The target is the protein component of ribonuclease P from Propionibacteriales, possibly one domain of it. Ribonuclease P is the enzyme that trims the leading end off precursor transfer RNAs, and its protein subunit works alongside a catalytic RNA.

Target sequence: MLSKPHRLRRPCEFELTVRRGRRASSATVVVHAVAKSSAPFRRASTQRAEAESSAAAKRTPEVGIVVSKAVGNAVQRNRVKRRLRHAAKSRLAQLTGLLVVIRANPSAGSATSAQLAGDLDRCLARLNSGSR

The binder is a nanobody, a single antibody domain with three variable loops (CDR1 to CDR3) on a framework. Both chains are numbered sequentially from their first residue.

Starting design: QVQLVESGGGLVQAGGSLRLSCTASGRISSIDAMAWFRQAPGKEREFLATVYLKDGDTYYMDSVKGRFTISRDKGKNTVYLQMDSLKPEDTAVYYCTARNLENILFGYWGQGTQVTVSS

Structure prediction before any mutation:
């Protein structure tokens, strides 16, 4: 379960991460990630809200999880969301300084927790391979 | 470009300790964090720990917290991984990695150093 400071909540943060972030895909998930310091909306709000934030607060990872109706019914979608939150929680130390959106592909509805976590790791490894 | 060179790997008995070091060279002024990963045969690379070079802040995976310590040499571009209470499950290739201010995740990697823990 992700605690409140680690949850991406605002629609604009989801949109920014997806539009401006780097992207990696796998069979069950797609991961988008962007540096918190490079987010345009944060520069505007940082001027007022984060001017006195600690370095630790600026490094706190924030993760959002998107599970579409294509994954399944509400019970199936909530199960997938819970499993992805668990996988993300155990990796928060790796995600410092980032905004992250994890999108479940339809196949995530039939995946095991181990498959979801493995695909998340594969996506993170692919993001680490890249330029820009 | 940034070059990373690991050293200190080797064979050690279970319960023992080992200290890895990694030195960065090249365009190092833009690096904001250095980290250690490991990869056991047939597994994905596993994040272990990060240290931020500006202030020394550290972050650890729960699985190694309390046994492994990441640190940096202030004034030099060297980070260390002190590994205590080693177990056979810690056998892996250990990689030093770095993230610059422009990268989202760790984009520079060393060649790795083998650590083997025997019973």
């Amino acid at each position: 379960m992700l605690s409140k400071p680690h949850r991406l909540r605002r629609p604009c943060e989801f949109e920014l991460t997806v539009r401006r972030g780097r992207r990696a895909s796998s069979a069950t998930v797609v991961v988008h990630a962007v540096a918190k310091s490079s987010a345009p909306f944060r520069r505007a709000s940082t001027q007022r809200a984060e001017a006195e934030s600690s370095a630790a607060a600026k490094r706190t990872p924030e993760v959002g999880i998107v599970v579409s109706k294509a994954v399944g019914n509400a019970v199936q979608r909530n199960r997938v969301k819970r499993r992805l939150r668990h996988a993300a929680k155990s990796r928060l130390a790796q995600l410092t300084g980032l905004l992250v959106v994890i999108r479940a592909n339809p196949s995530a509805g039939s995946a095991t927790s181990a498959q979801l976590a493995g695909d998340l790791d594969r996506c993170l490894a692919r993001l680490n391979s890249g330029s820009r | 470009q940034v070059q990373l060179v690991e050293s200190g790997g080797g064979l050690v008995q279970a319960g023992g300790s080992l200290r890895l070091s990694c030195t960065a060279s090249g365009r190092i002024s833009s690096i904001d964090a250095m980290a250690w990963f490991r990869q056991a045969p047939g597994k994905e690379r596993e994040f272990l720990a990060t240290v931020y070079l500006k202030d020394g802040d550290t972050y650890y995976m729960d699985s190694v917290k309390g046994r492994f310590t990441i640190s940096r040499d202030k004034g030099k571009n060297t980070v260390y991984l002190q590994m205590d209470s080693l177990k056979p499950e810690d056998t892996a290739v250990y990689y030093c990695t770095a993230r610059n201010l422009e990268n989202i995740l760790f984009g520079y990697w060393g060649q790795g150093t083998q650590v083997t823990v025997s019973s």

The site on the target mixes three kinds of surface. Helices supply R59, S90, R91, A93, Q94, R122, A125, L127 and N128; strands supply R22, A33, V34, A35 and L98; loops add S37, T96, G97 and G130. So there are arginines that can pair with acids, a small greasy patch around A33, V34 and L98, and polar groups between them.

The starting binder uses all three. D55 and D57 in CDR2 form salt bridges with the target's R59, and framework E44 does the same with R122. Y52 packs on R59 and T96 and hydrogen-bonds to T96, while Y59 packs on A93 and T96. In CDR3, R99 reaches the backbone of T96, I104 sits in the greasy patch, L105 packs on L98, L127 and N128, and the backbone of F106 hydrogen-bonds to N128.

All structures here are models, and whether a variant binds better or worse is a computed forecast that no experiment has checked. Each variant is built on the best design so far, the baseline.

The first variant carries two CDR3 mutations, I104V and F106N. It is a poorer predicted binder than the baseline, which stays as it was. I104 packs on the target's R22, A33, V34 and L98; V104 touches only A35 and L98. F106 gives up its backbone hydrogen bond to N128, and N106 hydrogen-bonds to R22 instead. The whole pose shifts, and R99 loses T96. Asparagine lacks phenylalanine's greasy ring, which may contribute, but the two mutations are not separated.

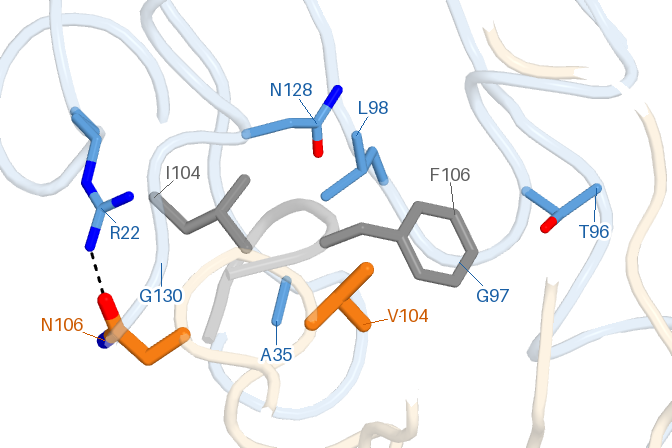
Close-up of I104V and F106N, with the old side chains gray, the new ones orange and target residues R22, A35, T96, G97, L98, N128 and G130 blue. These views use one predicted model apiece and draw its polar contacts as dashes; the text counts only contacts that most of the models share.

Next come the neighbors L105V and F106L, also in CDR3. This variant is predicted to be strongly deleterious, and the baseline is kept. In the baseline L105 packs on L98, L127 and N128, beside F106's backbone bond to N128. The model offers no reliable placement for the new side chains, so the contacts cannot say why. Both replacements are greasy but smaller, and lost packing is a plausible cause.

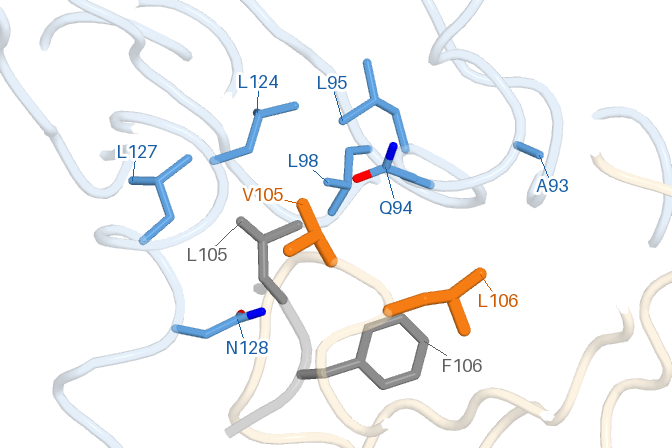
Close-up of L105V and F106L near target residues A93, Q94, L95, L98, L124, L127 and N128.

Y59F in CDR2 is paired with R99S in CDR3. The variant scores far below the baseline in the predictions and is dropped. Y59 packs on the target's A93 and T96, and R99's side chain hydrogen-bonds to the backbone of T96. Again no trustworthy pose emerges. Serine is much shorter than arginine and uncharged, so it may fail to reach T96, though Y59F could share the blame.

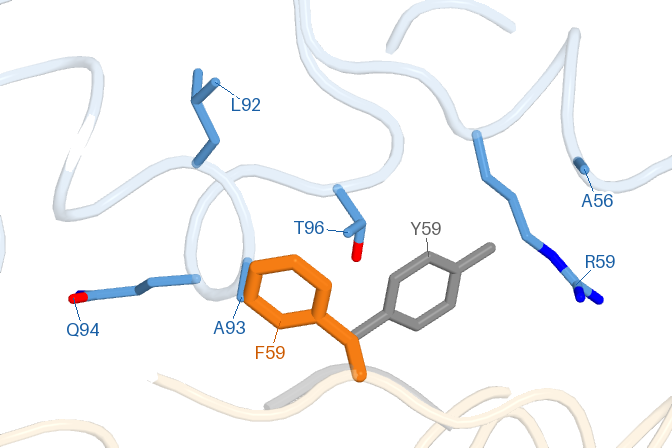
Close-up of Y59F, laid onto the earlier design's pose, near target residues A56, R59, L92, A93, Q94 and T96.

R99L and F106Y change CDR3 at both ends. Together they make a far poorer predicted binder, and the baseline stands. R99 begins with its bond to the backbone of T96, and F106 with its backbone bond to N128; neither new residue is placed with confidence. Leucine's side chain cannot hydrogen-bond at all, which may matter here.

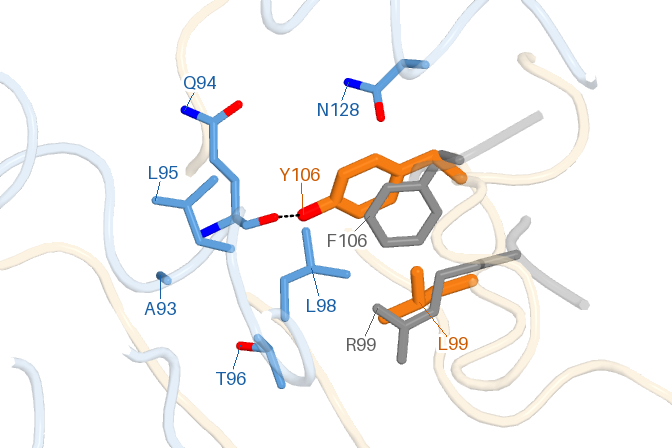
Close-up of F106Y and R99L near target residues A93, Q94, L95, T96, L98 and N128.

Y59D in CDR2 and I104E in CDR3 each put an acid where a large greasy or aromatic side chain was. The variant is predicted to be severely deleterious and is not carried forward. Y59 had packed on A93 and T96, and I104 on R22, A33, V34 and L98. The modelled pose is too uncertain to read, but a charge placed against A33, V34 and L98 is likely to be unwelcome.

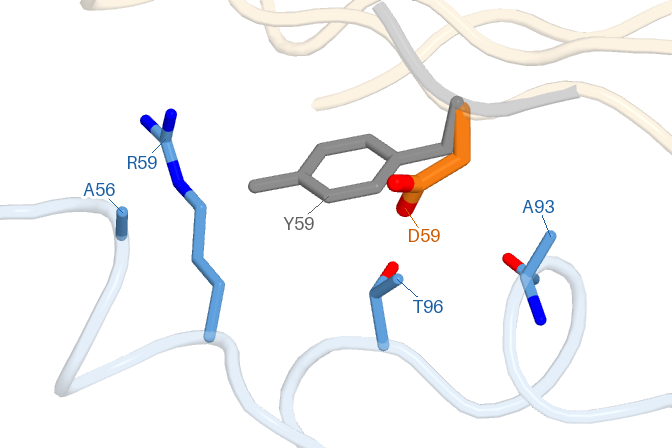
Close-up of Y59D, laid onto the earlier design's pose, near target residues A56, R59, A93 and T96.

A33L in the binder's CDR1 is combined with I104V in CDR3. This variant is a better predicted binder and becomes the baseline. V104 still packs on the target's R22, A33 and L98, giving up only V34. The binder's residue 33 has no steady contact with the target before or after. Elsewhere M61 gains R91 and L105 gains R22, while L105 loses L98 and N128 and Y59 loses T96. Valine is smaller than isoleucine but just as greasy, so it plausibly suits the patch; how much A33L adds is unknown.

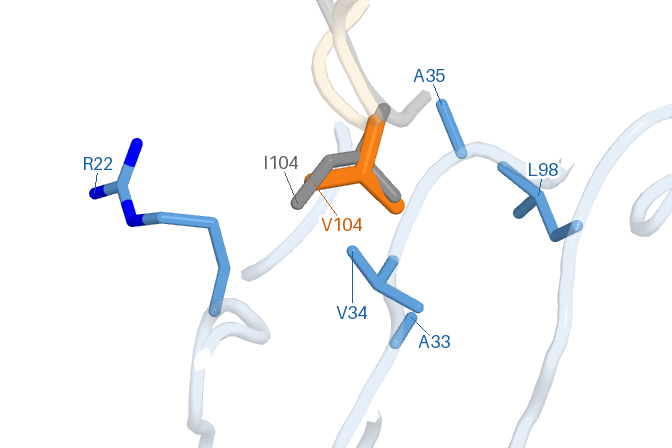
Close-up of I104V near target residues R22, A33, V34, A35 and L98.

On this new baseline, Y52Q in CDR2 joins F106S in CDR3. The result scores far below the baseline by prediction, and both mutations are discarded. Y52 packs on R59 and T96 and hydrogen-bonds to T96, while F106 now packs on N128. The variant has no dependable pose. Both mutations remove an aromatic ring, a reasonable suspect for the loss.

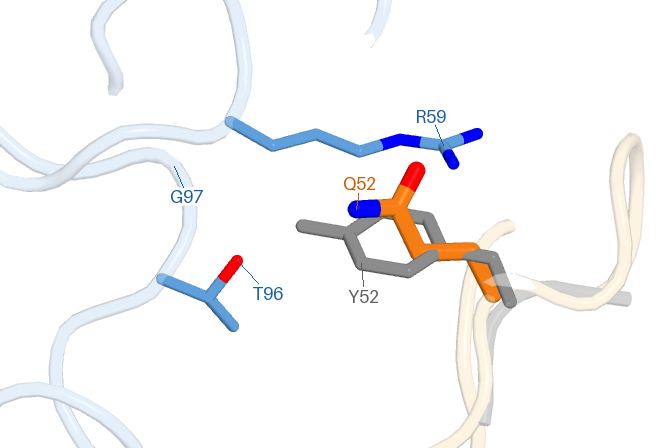
Close-up of Y52Q, laid onto the earlier design's pose, near target residues R59, T96 and G97.

Y52S and Y59F both fall in CDR2. The pair is predicted to be highly deleterious, so the baseline is unchanged. Y52 has its contacts to R59 and T96, and Y59 packs on R59 and A93; neither replacement is placed reliably. Serine is far too small to replace tyrosine's packing, whereas Y59F removes only a hydroxyl, and the contacts do not show whether that matters.

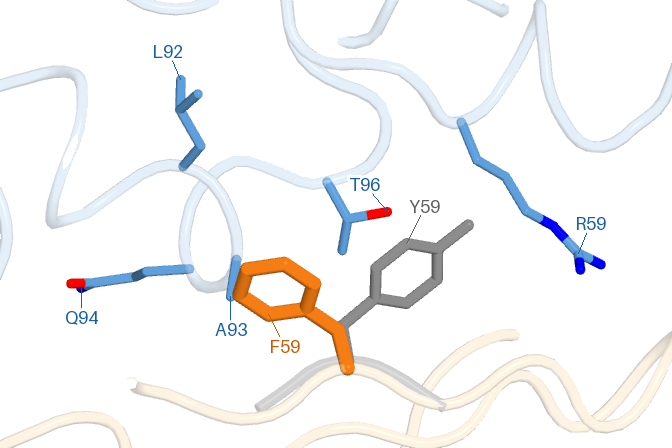
Close-up of Y59F, laid onto the earlier design's pose, near target residues R59, L92, A93, Q94 and T96.

T50H in CDR2 is tried with F106N in CDR3. It is a poorer predicted binder, and the baseline remains. T50 hardly meets T96, whereas H50 packs on A93. N106 trades packing on N128 for a hydrogen bond to R22. The pose shifts once more: R99 loses T96, Y59 loses R59, and V104 swaps R22 for A35. F106N also accompanied a shift and the loss of R99's bond in the first variant, so the polar asparagine is a likely contributor, though not a proven one.

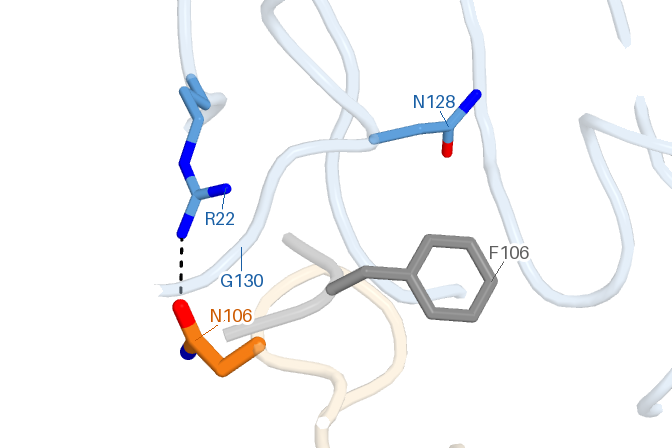
Close-up of F106N near target residues R22, N128 and G130.

D32Y in CDR1 and Y52L in CDR2 make up the following variant. It scores far below the baseline in the predictions and is set aside. Here the pose can be read: Y32 newly packs on R59, and L52 still packs on R59 but loses both its packing on T96 and its hydrogen bond there. Leucine has no polar group to restore that bond, which probably hurts. The new contact from Y32 does not make up the difference.

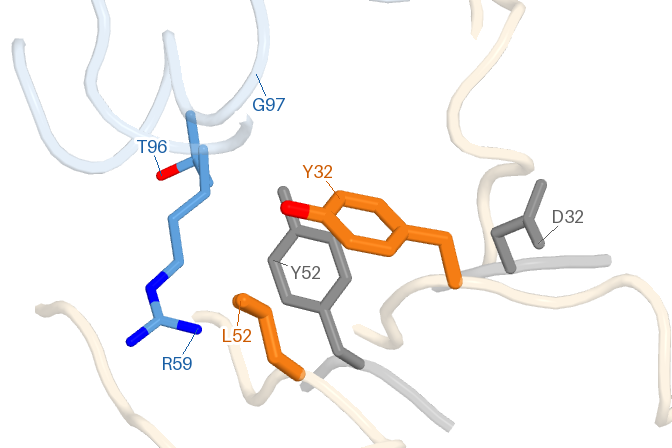
Close-up of Y52L and D32Y near target residues R59, T96 and G97.

N103L and F106T sit close together in CDR3. The variant is predicted to be strongly deleterious, leaving the baseline in place. L103 grazes A35 and L98, much as N103 grazed A35. T106 leaves N128, hydrogen-bonds to R22 and packs on G130 and S131. The pose shifts, and Y59 loses R59 while M61 loses R91. L105 regains L98 and N128, yet the forecast is still poor. Losing the aromatic ring at 106 is one likely reason.

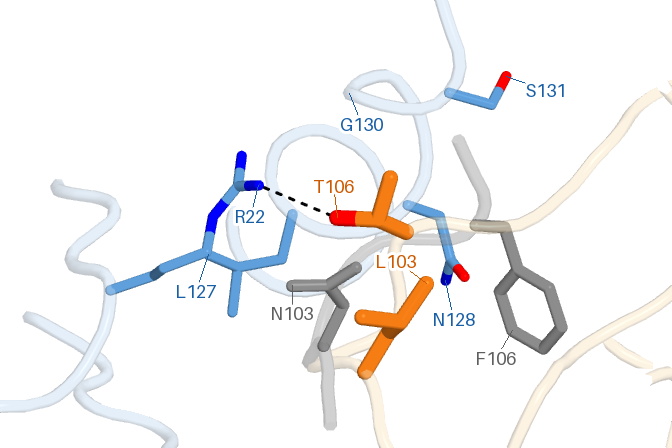
Close-up of F106T and N103L near target residues R22, L127, N128, G130 and S131.

Y52W in CDR2 keeps an aromatic ring, and F106T in CDR3 removes one. The combination is a far poorer predicted binder, and the baseline holds. Y52's contacts to R59 and T96 and F106's packing on N128 have no clear successors in the model. Tryptophan is bulkier than tyrosine and may not fit, but F106T may be just as responsible.

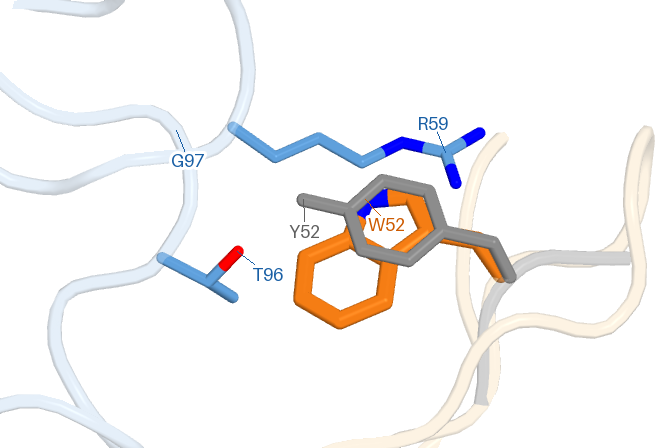
Close-up of Y52W, laid onto the earlier design's pose, near target residues R59, T96 and G97.

Y59V in CDR2 comes with R99L in CDR3. By prediction this variant scores far below the baseline, which is retained. Y59 packs on R59 and A93, and R99 holds the backbone of T96; the replacements have no settled position. Valine offers less surface than tyrosine, and leucine cannot hydrogen-bond through its side chain, so either could be at fault.

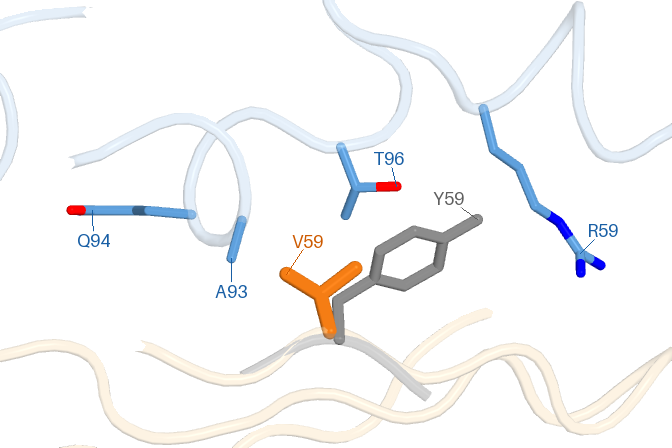
Close-up of Y59V, laid onto the earlier design's pose, near target residues R59, A93, Q94 and T96.

Y52H in CDR2 is matched with F106L in CDR3. The variant is predicted to be severely deleterious and goes no further. Y52's contacts with R59 and T96 and F106's with N128 are not replaced by anything the model can place firmly. Histidine is aromatic and polar but smaller than tyrosine, so reduced packing is possible.

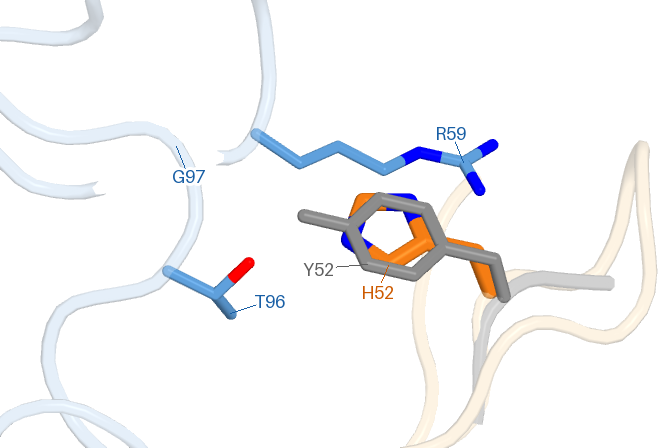
Close-up of Y52H, laid onto the earlier design's pose, near target residues R59, T96 and G97.

N103S and F106Y alter CDR3 again. This variant is a better predicted binder and replaces the baseline. S103 only grazes A35 and L98, and Y106 packs on N128 as F106 did. E44 gains packing on A125, while Y59 loses R59. Tyrosine keeps the ring and adds a hydroxyl, which may suit this partly polar spot, but the contacts do not explain the gain or divide it between the two mutations.

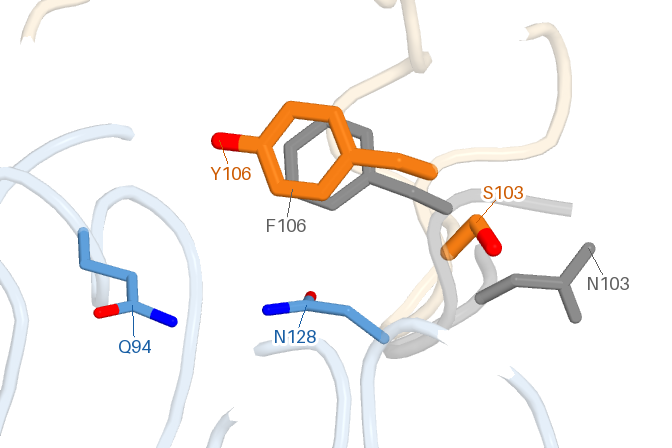
Close-up of F106Y and N103S near target residues Q94 and N128.

That variant is the overall best. It differs from the start by A33L, N103S, I104V and F106Y, and it is predicted to bind far better, with moderate confidence in its modelled interface.

Final design: QVQLVESGGGLVQAGGSLRLSCTASGRISSIDLMAWFRQAPGKEREFLATVYLKDGDTYYMDSVKGRFTISRDKGKNTVYLQMDSLKPEDTAVYYCTARNLESVLYGYWGQGTQVTVSS

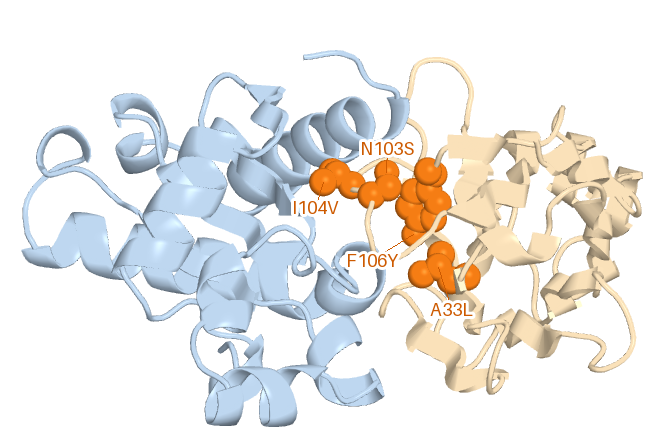
The whole final complex, with the target pale blue, the binder pale orange and the side chains that differ from the start shown as orange spheres.

What does this target want from a binder? Around R59 and T96, the predictions favor tyrosine at 52, which combines a ring with a hydrogen bond; Q, S, L, W and H all appear in far poorer variants, though always with a second mutation. They also favor tyrosine at 59, against A93, where F, D and V fare badly in company. At 99 they favor arginine, long and able to hydrogen-bond to the backbone of T96; S and L both coincide with large losses.

In the greasy patch by A33 and L98, position 104 calls for a compact greasy side chain. Valine appears in both improved designs, although it also appears in one poorer variant, and an acid there is best avoided. Beside N128, position 106 seems to need an aromatic ring: N, S, T and L all occur in poorer variants, while tyrosine occurs in the best design and in one failure shared with R99L. L105 looks worth keeping, on the thinner evidence of a single paired mutation.

Finally, D55 and D57 face R59, and E44 lies against R122. These acids suit a target rich in arginine, but none was varied, so their value is inferred from charge alone.